Biochemist: The target is an RNA-binding protein from Williamsoniiplasma, or possibly one domain of it: MSITTNNLRKDLFSKTLIDRHDLIRIVKTKNNEILIDHQQNLSGRGAYIQKNKQAILSLKKTNGLSRSLKTKVDESIYNQLLELFNE

The starting design is an antibody Fv, with its heavy chain (HC) and light chain (LC) each numbered sequentially: VH: QVQLVQSGAEVKKPGSSVKVSCKASGYTFSDNLMSWVRQAPGQGLEYLGIILPRLDMTNYNEKFKGRVTITADKSTSTAYMELSSLRSEDTAVYYCARLDASSDADDFGLDVWGQGTMVTVSS VL: DVVMTQSPLSLPVTLGQPASISCRSSQSLLDIFGDIRLYWFQQRPGQSPRRLIYKGSNRDSGVPDRFSGSGSGTDFTLKISRVEAEDVGVYYCMQSVQDPLTFGQGTKLEIK

Here is the predicted structure of the unmutated complex.
């Protein structure tokens, strides 16, 4: 299996390199907005987490997005991420 | 301190193979990409390929596909590059270099280089 | 493959004078997130390459501030504001927007 360097990103949960298409991107935009980047096409500083409710809960507990995005991150983004798994 | 220390110079005959080692220290070897780049005497830099040691996943420059094999030994934090069916044109210094493409903001592509290994192919 | 073209290939410079090295790419080096996937390396005589600039304009730790990178799209420049004797060597640009990674031909900087 071959890899493409442009698509590998570090998953905040496992701390390992994973193809970004298997990850959720959260972005800090140029306007300092924190958004879930559903299409992975927004400009800005990105952070990545695997598509797993337990991973999101772990990230919320530690507020891991604040360190990765180098900014204060409100709890609301974690609640938005968790909503992706409601059924 | 991050270091990449390569094996010593080699003199080889055409048609043979060479395997160059690159021992890493000072960082988590298994979770960082390792690439190989060569430089023929008086020439520029040429990318050979890359490995992600944790998954043993590789990508090769198509120019060298079939002749180059890149491997890693996680227990010794050592990457290897093997080039087969050697020709005089393969005479070059071979470098290992770390490529950190792990995030949008922290991409450090080829940020740490080994000292290089001279491989001379002559009859 | 993305072709990287440097100019000049030979650059004699008087000590203390500025130097400018051009790198052109055959396609845009801007990725979908707005990062410029362009890098500059210095190779001093007898040494391994050393990264100077990452992502177009960011200086690596320990690189003197007389080095600066600029440019966008397909046109990039490395500038040295005042050349010192230790700056002698070959300078390479590299792109990481598309596999395989590719380098320019190199620019040999010499003191005249």

How does it sit?

Structural biologist: All the structures and binding outcomes here come from prediction rather than measurement. HC Leu33 and Leu52 lie against target Leu17, with Leu33 also reaching target Leu8. HC Ile50, Met57 and Asn59 gather around target Ile3, and HC Asp106 pairs with target Arg45. LC Phe33 rests against target Arg20, Arg25 and Gln40, while LC Arg37 sits near the like charge of target Arg9. LC Val97 and Asp99 hydrogen-bond to target Asn6 and Thr5, respectively.

Biochemist: With that as the parent sequence, is LC Phe33Trp/Arg37Gln an improvement or a regression?

Structural biologist: A predicted regression. These CDR-L1 changes enlarge the ring beside target Arg20 and Arg25 and remove the positive charge near target Arg9. The mutant has no reliable pose, so I can't say which is responsible.

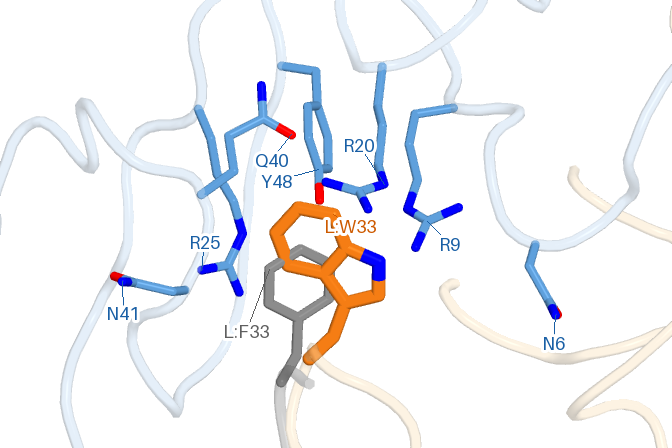
LC Phe33Trp is laid onto the parent's pose near target Arg20, Arg25 and Gln40, with the old side chain gray, the new one orange and target residues blue. These views use one predicted model apiece and draw its polar contacts as dashes; the text counts only contacts that most of the models share.

Biochemist: Should LC Ile32Leu/Gly34Arg be considered a downgrade?

Structural biologist: Yes, a computed downgrade. In CDR-L1, Ile32 grazes target Arg20, Gln40 and Asn41, and Gly34 just reaches target Ser43. A bulky cation may suit this arginine-rich surface poorly, but the mutant can't be placed with confidence and neither change is isolated.

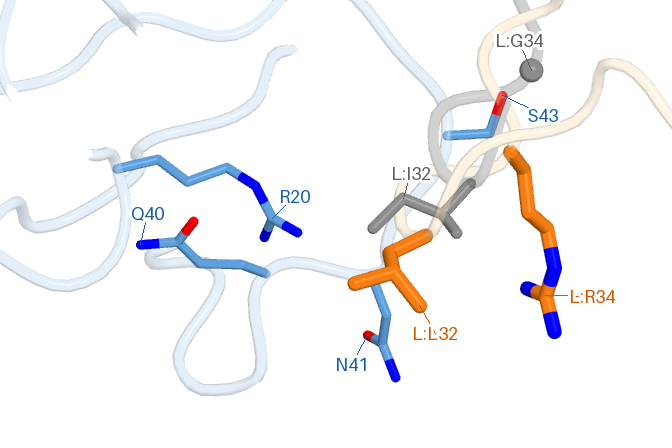
LC Ile32Leu/Gly34Arg is shown with target Arg20, Gln40, Asn41 and Ser43.

Biochemist: Does LC Val97Ile raise binding?

Structural biologist: It is predicted to, and this mutant becomes the parent sequence. The CDR-L3 residue hydrogen-bonds to target Asn6 through its backbone both before and after, so the contacts don't explain why an extra carbon helps.

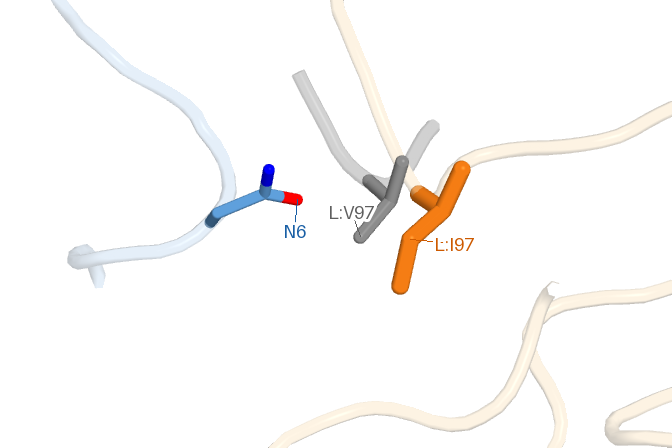
LC Val97Ile is shown beside target Asn6.

Biochemist: What is the expected outcome of HC Ser102Thr/Phe108Asn?

Structural biologist: Probably greatly diminished binding. In the parent's CDR-H3, Ser102 meets target Lys10, and Phe108 covers target Leu8 and Leu17. Replacing that ring with a small polar amide plausibly costs hydrophobic packing, though there is no dependable pose and the threonine may contribute.

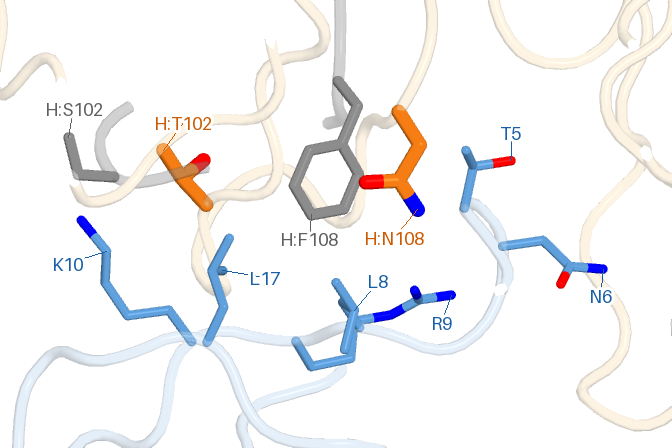
HC Ser102Thr/Phe108Asn is shown with target Leu8, Lys10 and Leu17.

Biochemist: Is LC Phe33Leu/Ser96Tyr an improvement or a regression?

Structural biologist: A large regression, as modelled. Phe33 lies against target Arg20, Arg25 and Gln40 and shares a backbone hydrogen bond with target Gly44, while Ser96 in CDR-L3 brushes target Asn6. One site loses a ring and the other gains one, but without a trustworthy pose the cause stays open.

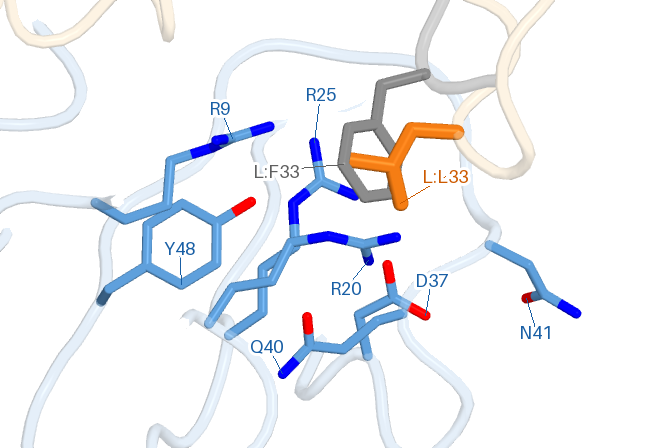
LC Phe33Leu is shown among target Arg9, Arg20, Arg25 and Gln40.

Biochemist: Would you call HC Asp31Trp/LC Asp99Gln a downgrade?

Structural biologist: Yes, a steep predicted downgrade. HC Asp31 in CDR-H1 contacts target Thr16, and LC Asp99 in CDR-L3 only skims target Ile3, Thr4 and Thr5 in this parent. Losing two negative charges could weaken attraction to a basic surface, although the mutant's placement is too uncertain to check that.

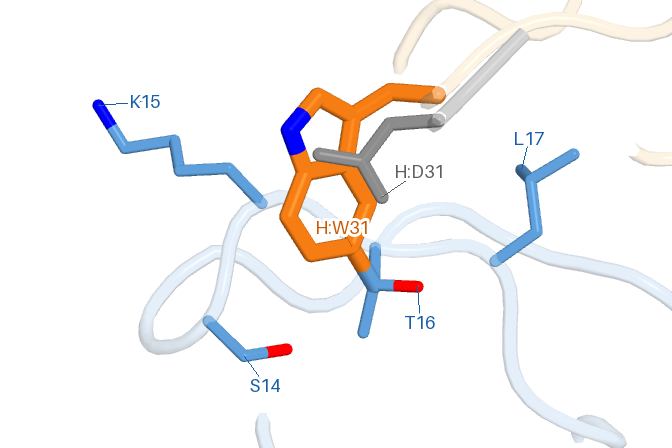
HC Asp31Trp is shown near target Lys15, Thr16 and Leu17.

Biochemist: Does HC Leu33Pro/Phe108Tyr raise binding?

Structural biologist: It doesn't; predicted binding falls sharply. Leu33 in CDR-H1 and Phe108 in CDR-H3 both press against target Leu8 and Leu17. Proline could distort the backbone, and tyrosine brings a hydroxyl to a greasy patch. No reliable pose emerges to separate those effects.

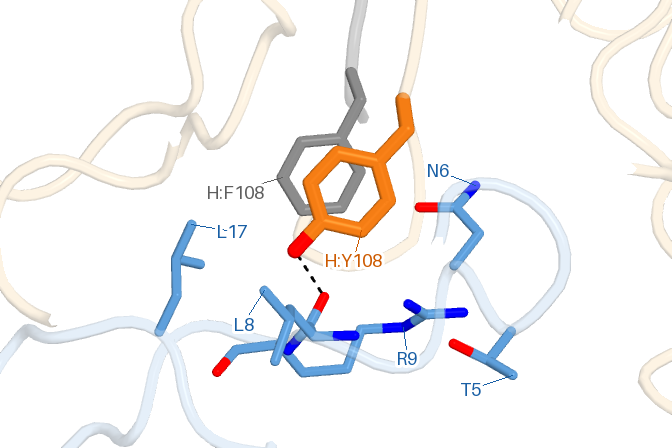
HC Phe108Tyr is shown with target Leu8, Arg9 and Leu17.

Biochemist: What should we expect from HC Ala105Asp/Asp106Pro?

Structural biologist: Improved binding is expected, and this becomes the parent sequence. Beforehand, Ala105 only grazes target Arg45, and Asp106, no longer in its starting salt bridge, grazes target Tyr48. Afterwards, Asp105 forms a salt bridge with target Arg45, and Pro106 lightly touches target Lys10 and Leu17.

Nearby in CDR-H3, Ser103 gains a backbone hydrogen bond to target Lys10, and Asp104 pairs with target Lys15. LC Arg37 no longer sits near target Arg9, though HC Arg54 loses a hydrogen bond to target Thr16. I infer a better-placed charge and a usefully stiffened loop, without crediting either change alone.

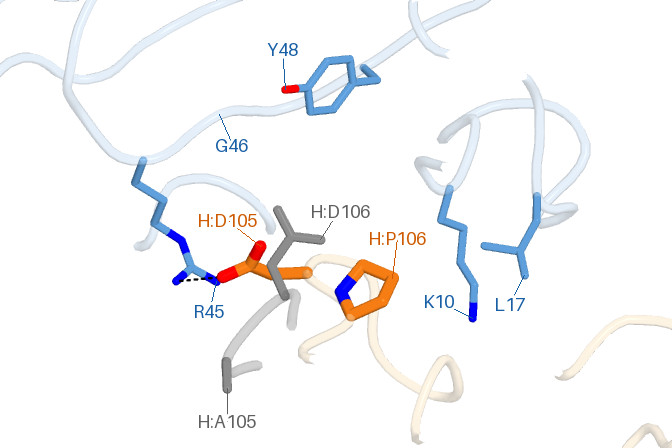
HC Ala105Asp/Asp106Pro is shown with target Lys10, Leu17, Arg45 and Tyr48.

Biochemist: Is HC Ile50Gln an improvement or a regression?

Structural biologist: Neither; it is predicted to perform on par, so the parent stays. This CDR-H2 position goes from packing against target Ile3 to skimming Ile3 and Thr4. HC Leu33 picks up contact with target Ile3, which may compensate.

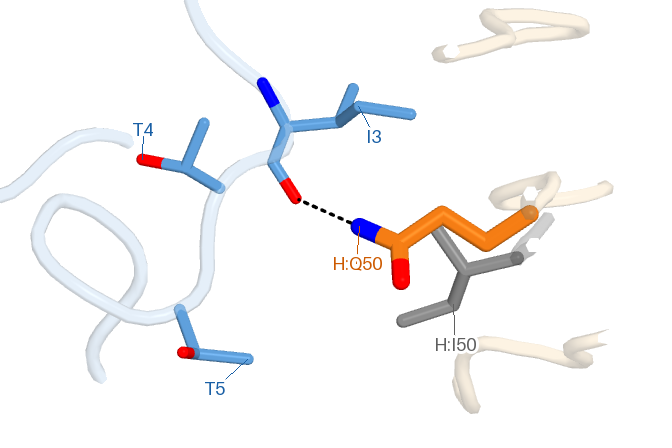
HC Ile50Gln is shown beside target Ile3, Thr4 and Thr5.

Biochemist: Should HC Pro106Trp count as a downgrade?

Structural biologist: Yes, a modelled downgrade. Tryptophan lies against target Leu8 and Arg9, but the HC Ser103 bond to target Lys10 and the HC Asp104 salt bridge to target Lys15 disappear. LC Arg37 is also back beside target Arg9. The loop shape that proline supports seems to matter more than a big ring's extra contact.

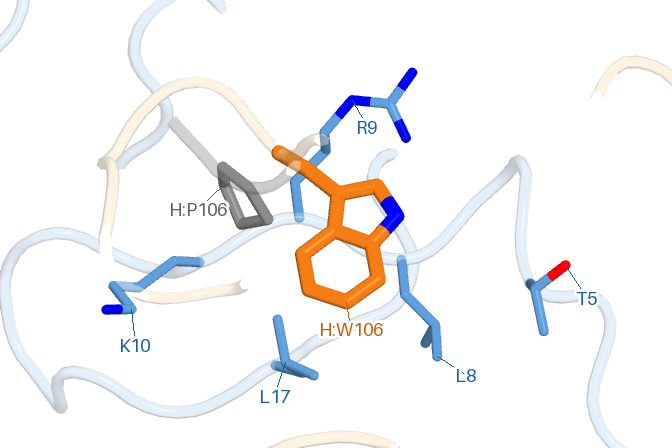
HC Pro106Trp is shown with target Leu8, Arg9, Lys10 and Leu17.

Biochemist: Does HC Phe29Tyr raise binding?

Structural biologist: It doesn't; computed binding is flat, and the change isn't kept. Neither ring at this CDR-H1 position makes lasting contact with the target.

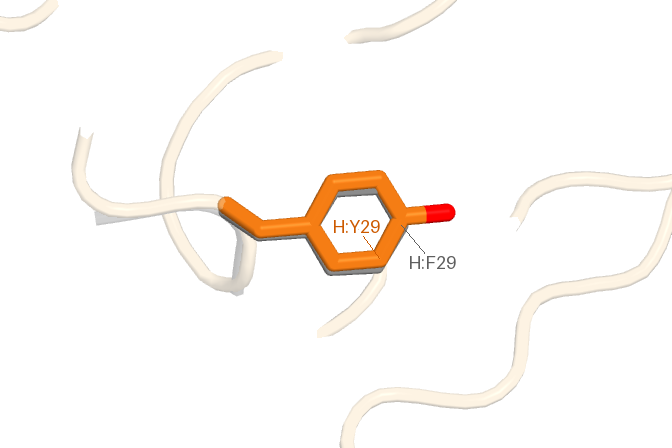
HC Phe29Tyr is shown with no target residue close enough to draw.

Biochemist: What is the expected outcome of HC Ser30Thr/LC Phe33Asp?

Structural biologist: Much improved binding is predicted, making this the parent sequence. LC Phe33 rests against target Arg20, Arg25 and Gln40 without offering a countercharge. Asp33 instead forms salt bridges with target Arg9 and Arg25, and hydrogen-bonds to target Tyr48 and the backbone of target Gly46. LC Asp31 also pairs with target Arg9, and HC Asp105 with target Lys70, while some HC packing is lost.

HC position 30, in CDR-H1, has no steady contact either way. A carboxylate among arginines is therefore the likelier explanation, but the two changes aren't separated.

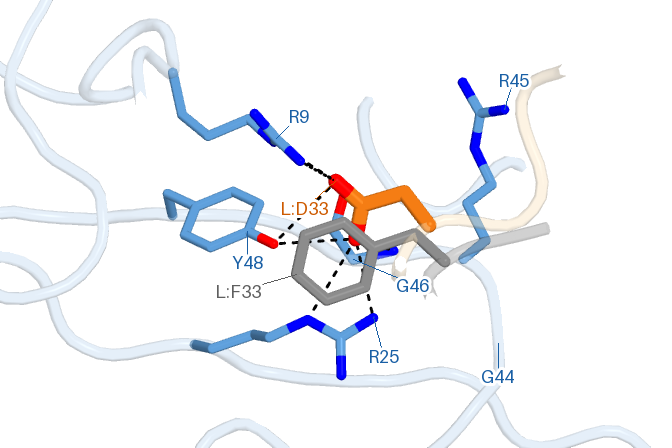
LC Phe33Asp is shown with target Arg9, Arg25, Gly46 and Tyr48, with the old binder laid onto the new pose.

Biochemist: Is HC Arg54Gln/Met57Leu an improvement or a regression?

Structural biologist: Neither; it is modelled as on par and isn't carried forward. In CDR-H2, Gln54 still meets target Thr16 but loses arginine's hydrogen bond to the target Leu17 backbone. Leu57 keeps target Met1 and Ile3 while letting go of Ser2. The lost contacts appear dispensable.

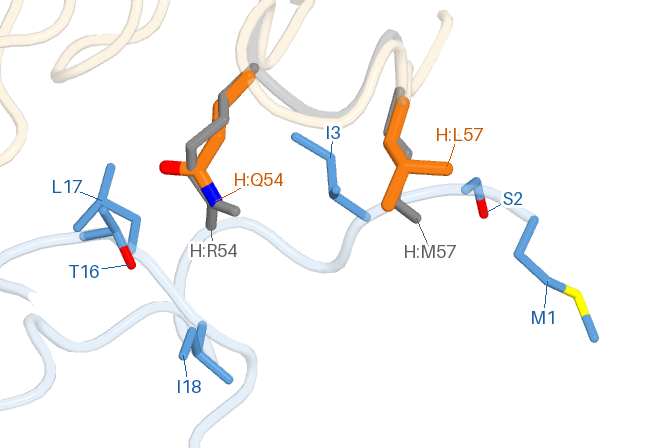
HC Arg54Gln/Met57Leu is shown with target Met1, Ser2, Ile3, Thr16 and Leu17.

Biochemist: Is HC Pro106Gln/LC Asp33Trp a downgrade?

Structural biologist: Yes, a severe one in the predictions. LC Trp33 lies against target Arg9, Arg20 and Arg25 and still hydrogen-bonds to target Tyr48, but aspartate's salt bridges are gone. HC Gln106 bonds to the target Lys10 backbone, while HC Asp104 loses target Lys15. Both lost charge pairing and a looser CDR-H3 could contribute.

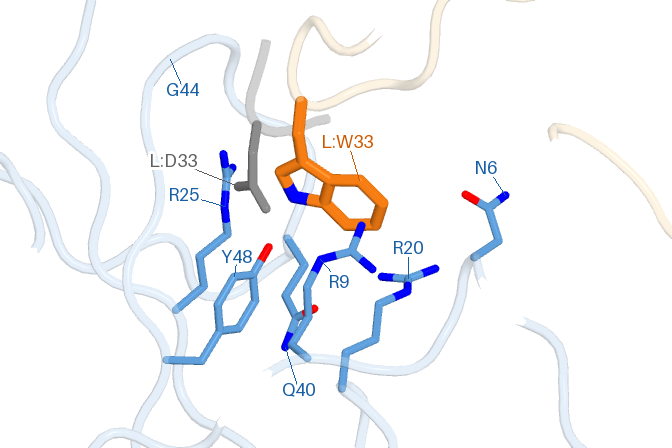
LC Asp33Trp is shown among target Arg9, Arg20, Arg25 and Tyr48.

Biochemist: Does HC Leu52Phe/Phe108Tyr raise binding?

Structural biologist: It doesn't; predicted binding is level, so the parent stands. Position 52 in CDR-H2 shifts from target Leu8 to Leu17. Tyr108 gives up target Leu17 but keeps Leu8 and hydrogen-bonds to its backbone. Both leucines stay covered, which may explain the tolerance despite losses elsewhere. It also casts suspicion on proline in HC Leu33Pro/Phe108Tyr, although the backgrounds differ.

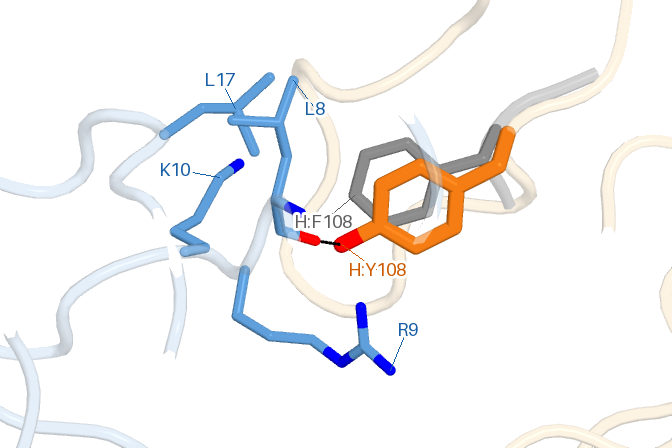
HC Phe108Tyr is shown with target Leu8, Arg9, Lys10 and Leu17.

Biochemist: What do you expect from HC Leu99Arg/LC Ile32Glu?

Structural biologist: Greatly diminished binding is expected. HC Leu99 in CDR-H3 grazes target Thr5, and arginine hydrogen-bonds to it. LC Glu32 gains salt bridges with target Arg9 and Arg20 but loses isoleucine's packing against target Arg25 and Gln40. HC contacts with target Ser2, Ile3 and Lys10 also drop away. The new polar bonds apparently don't repay the disturbed fit, and either change could be responsible.

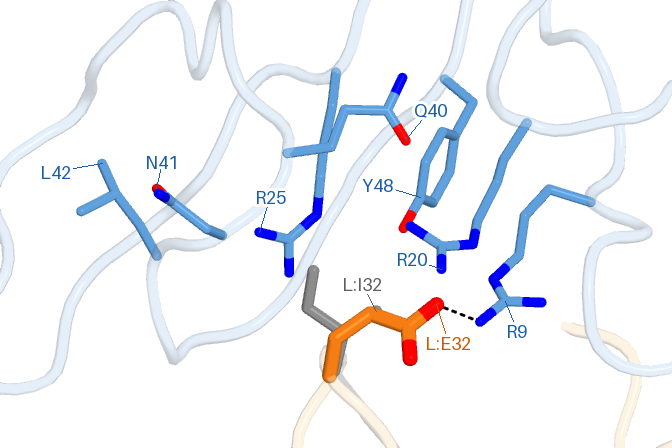
LC Ile32Glu is shown with target Arg9, Arg20, Arg25 and Gln40.

Biochemist: Is HC Phe108Trp an improvement or a regression?

Structural biologist: Neither; computed binding is comparable, and phenylalanine stays. Tryptophan still covers target Leu8 and Leu17 and adds target Arg9, while HC Ile50 and Pro106 lose their packing. The site seems to accept a larger ring without rewarding it.

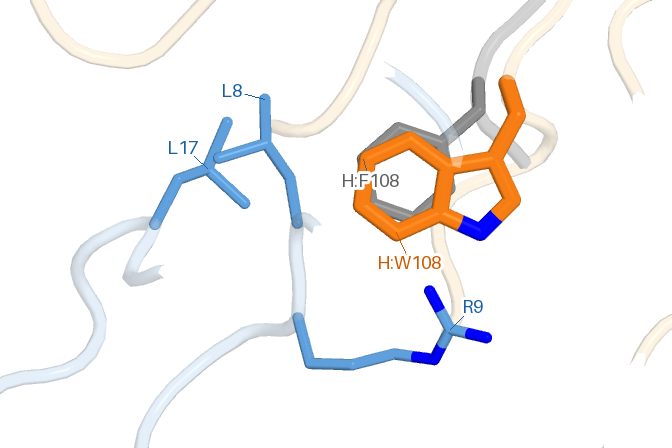
HC Phe108Trp is shown beside target Leu8, Arg9 and Leu17.

Biochemist: Should LC Ile32Ser be considered a downgrade?

Structural biologist: Yes, a predicted downgrade. Serine keeps the backbone hydrogen bond to target Arg25 and adds a bond to target Arg9, but gives up packing against target Arg20, Arg25 and Gln40. The salt bridges from LC Asp31 to target Arg9 and HC Asp105 to target Lys70 also go, as does the LC Asp33 bond to target Gly46. Isoleucine's bulk may hold the neighbouring aspartates in position.

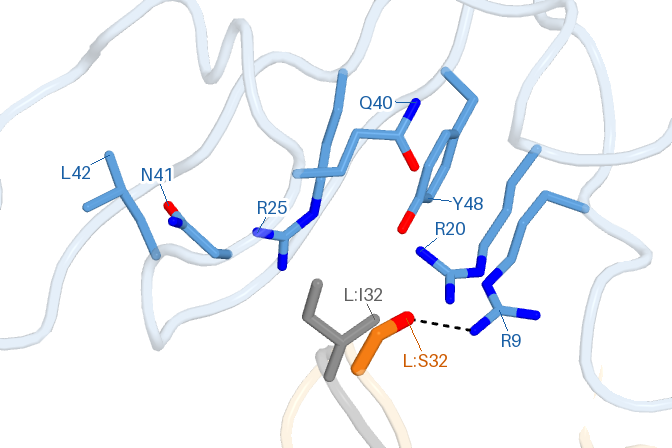
LC Ile32Ser is shown with target Arg9, Arg20, Arg25 and Gln40.

Biochemist: Which design ranks best overall?

Structural biologist: The one carrying HC Ser30Thr/Ala105Asp/Asp106Pro and LC Phe33Asp/Val97Ile. Its interface is confidently modelled, and it is predicted to bind far better than the start. Its sequence is: VH: QVQLVQSGAEVKKPGSSVKVSCKASGYTFTDNLMSWVRQAPGQGLEYLGIILPRLDMTNYNEKFKGRVTITADKSTSTAYMELSSLRSEDTAVYYCARLDASSDDPDFGLDVWGQGTMVTVSS VL: DVVMTQSPLSLPVTLGQPASISCRSSQSLLDIDGDIRLYWFQQRPGQSPRRLIYKGSNRDSGVPDRFSGSGSGTDFTLKISRVEAEDVGVYYCMQSIQDPLTFGQGTKLEIK

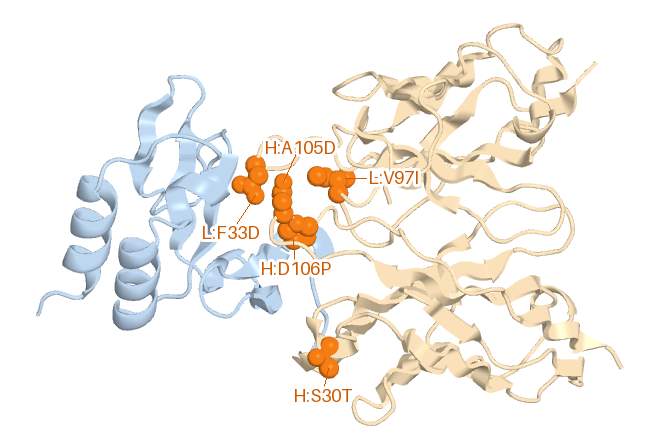
The whole final complex is shown with the target pale blue, the binder pale orange and side chains that differ from the start as orange spheres.

Biochemist: So what does this target want from a binder?

Structural biologist: The predictions favor well-placed acids around a hydrophobic patch. In CDR-L1, Asp31 and Asp33 pair with target Arg9, and Asp33 also with target Arg25. In CDR-H3, Asp104 pairs with target Lys15, and Asp105 with target Arg45 and Lys70. LC Ile32 and HC Pro106 seem to support those charges, and isoleucine is preferred to valine at LC 97 for no evident reason.

Target Leu8 and Leu17 are best kept covered, here by HC Leu33, Leu52 and an aromatic at HC 108. CDR-H2 is more forgiving, tolerating the changes at 50, 52, 54 and 57.

The predictions argue against a small polar residue at LC 32 and tryptophan at HC 106. Less certainly, since these come from paired changes, they also disfavor hydrophobic residues at LC 33, proline at HC 33, asparagine at HC 108, added arginines at HC 99 or LC 34, and removing the acids at HC 31 and LC 99. A new contact is worth little in these models if it displaces the packing and salt bridges around it.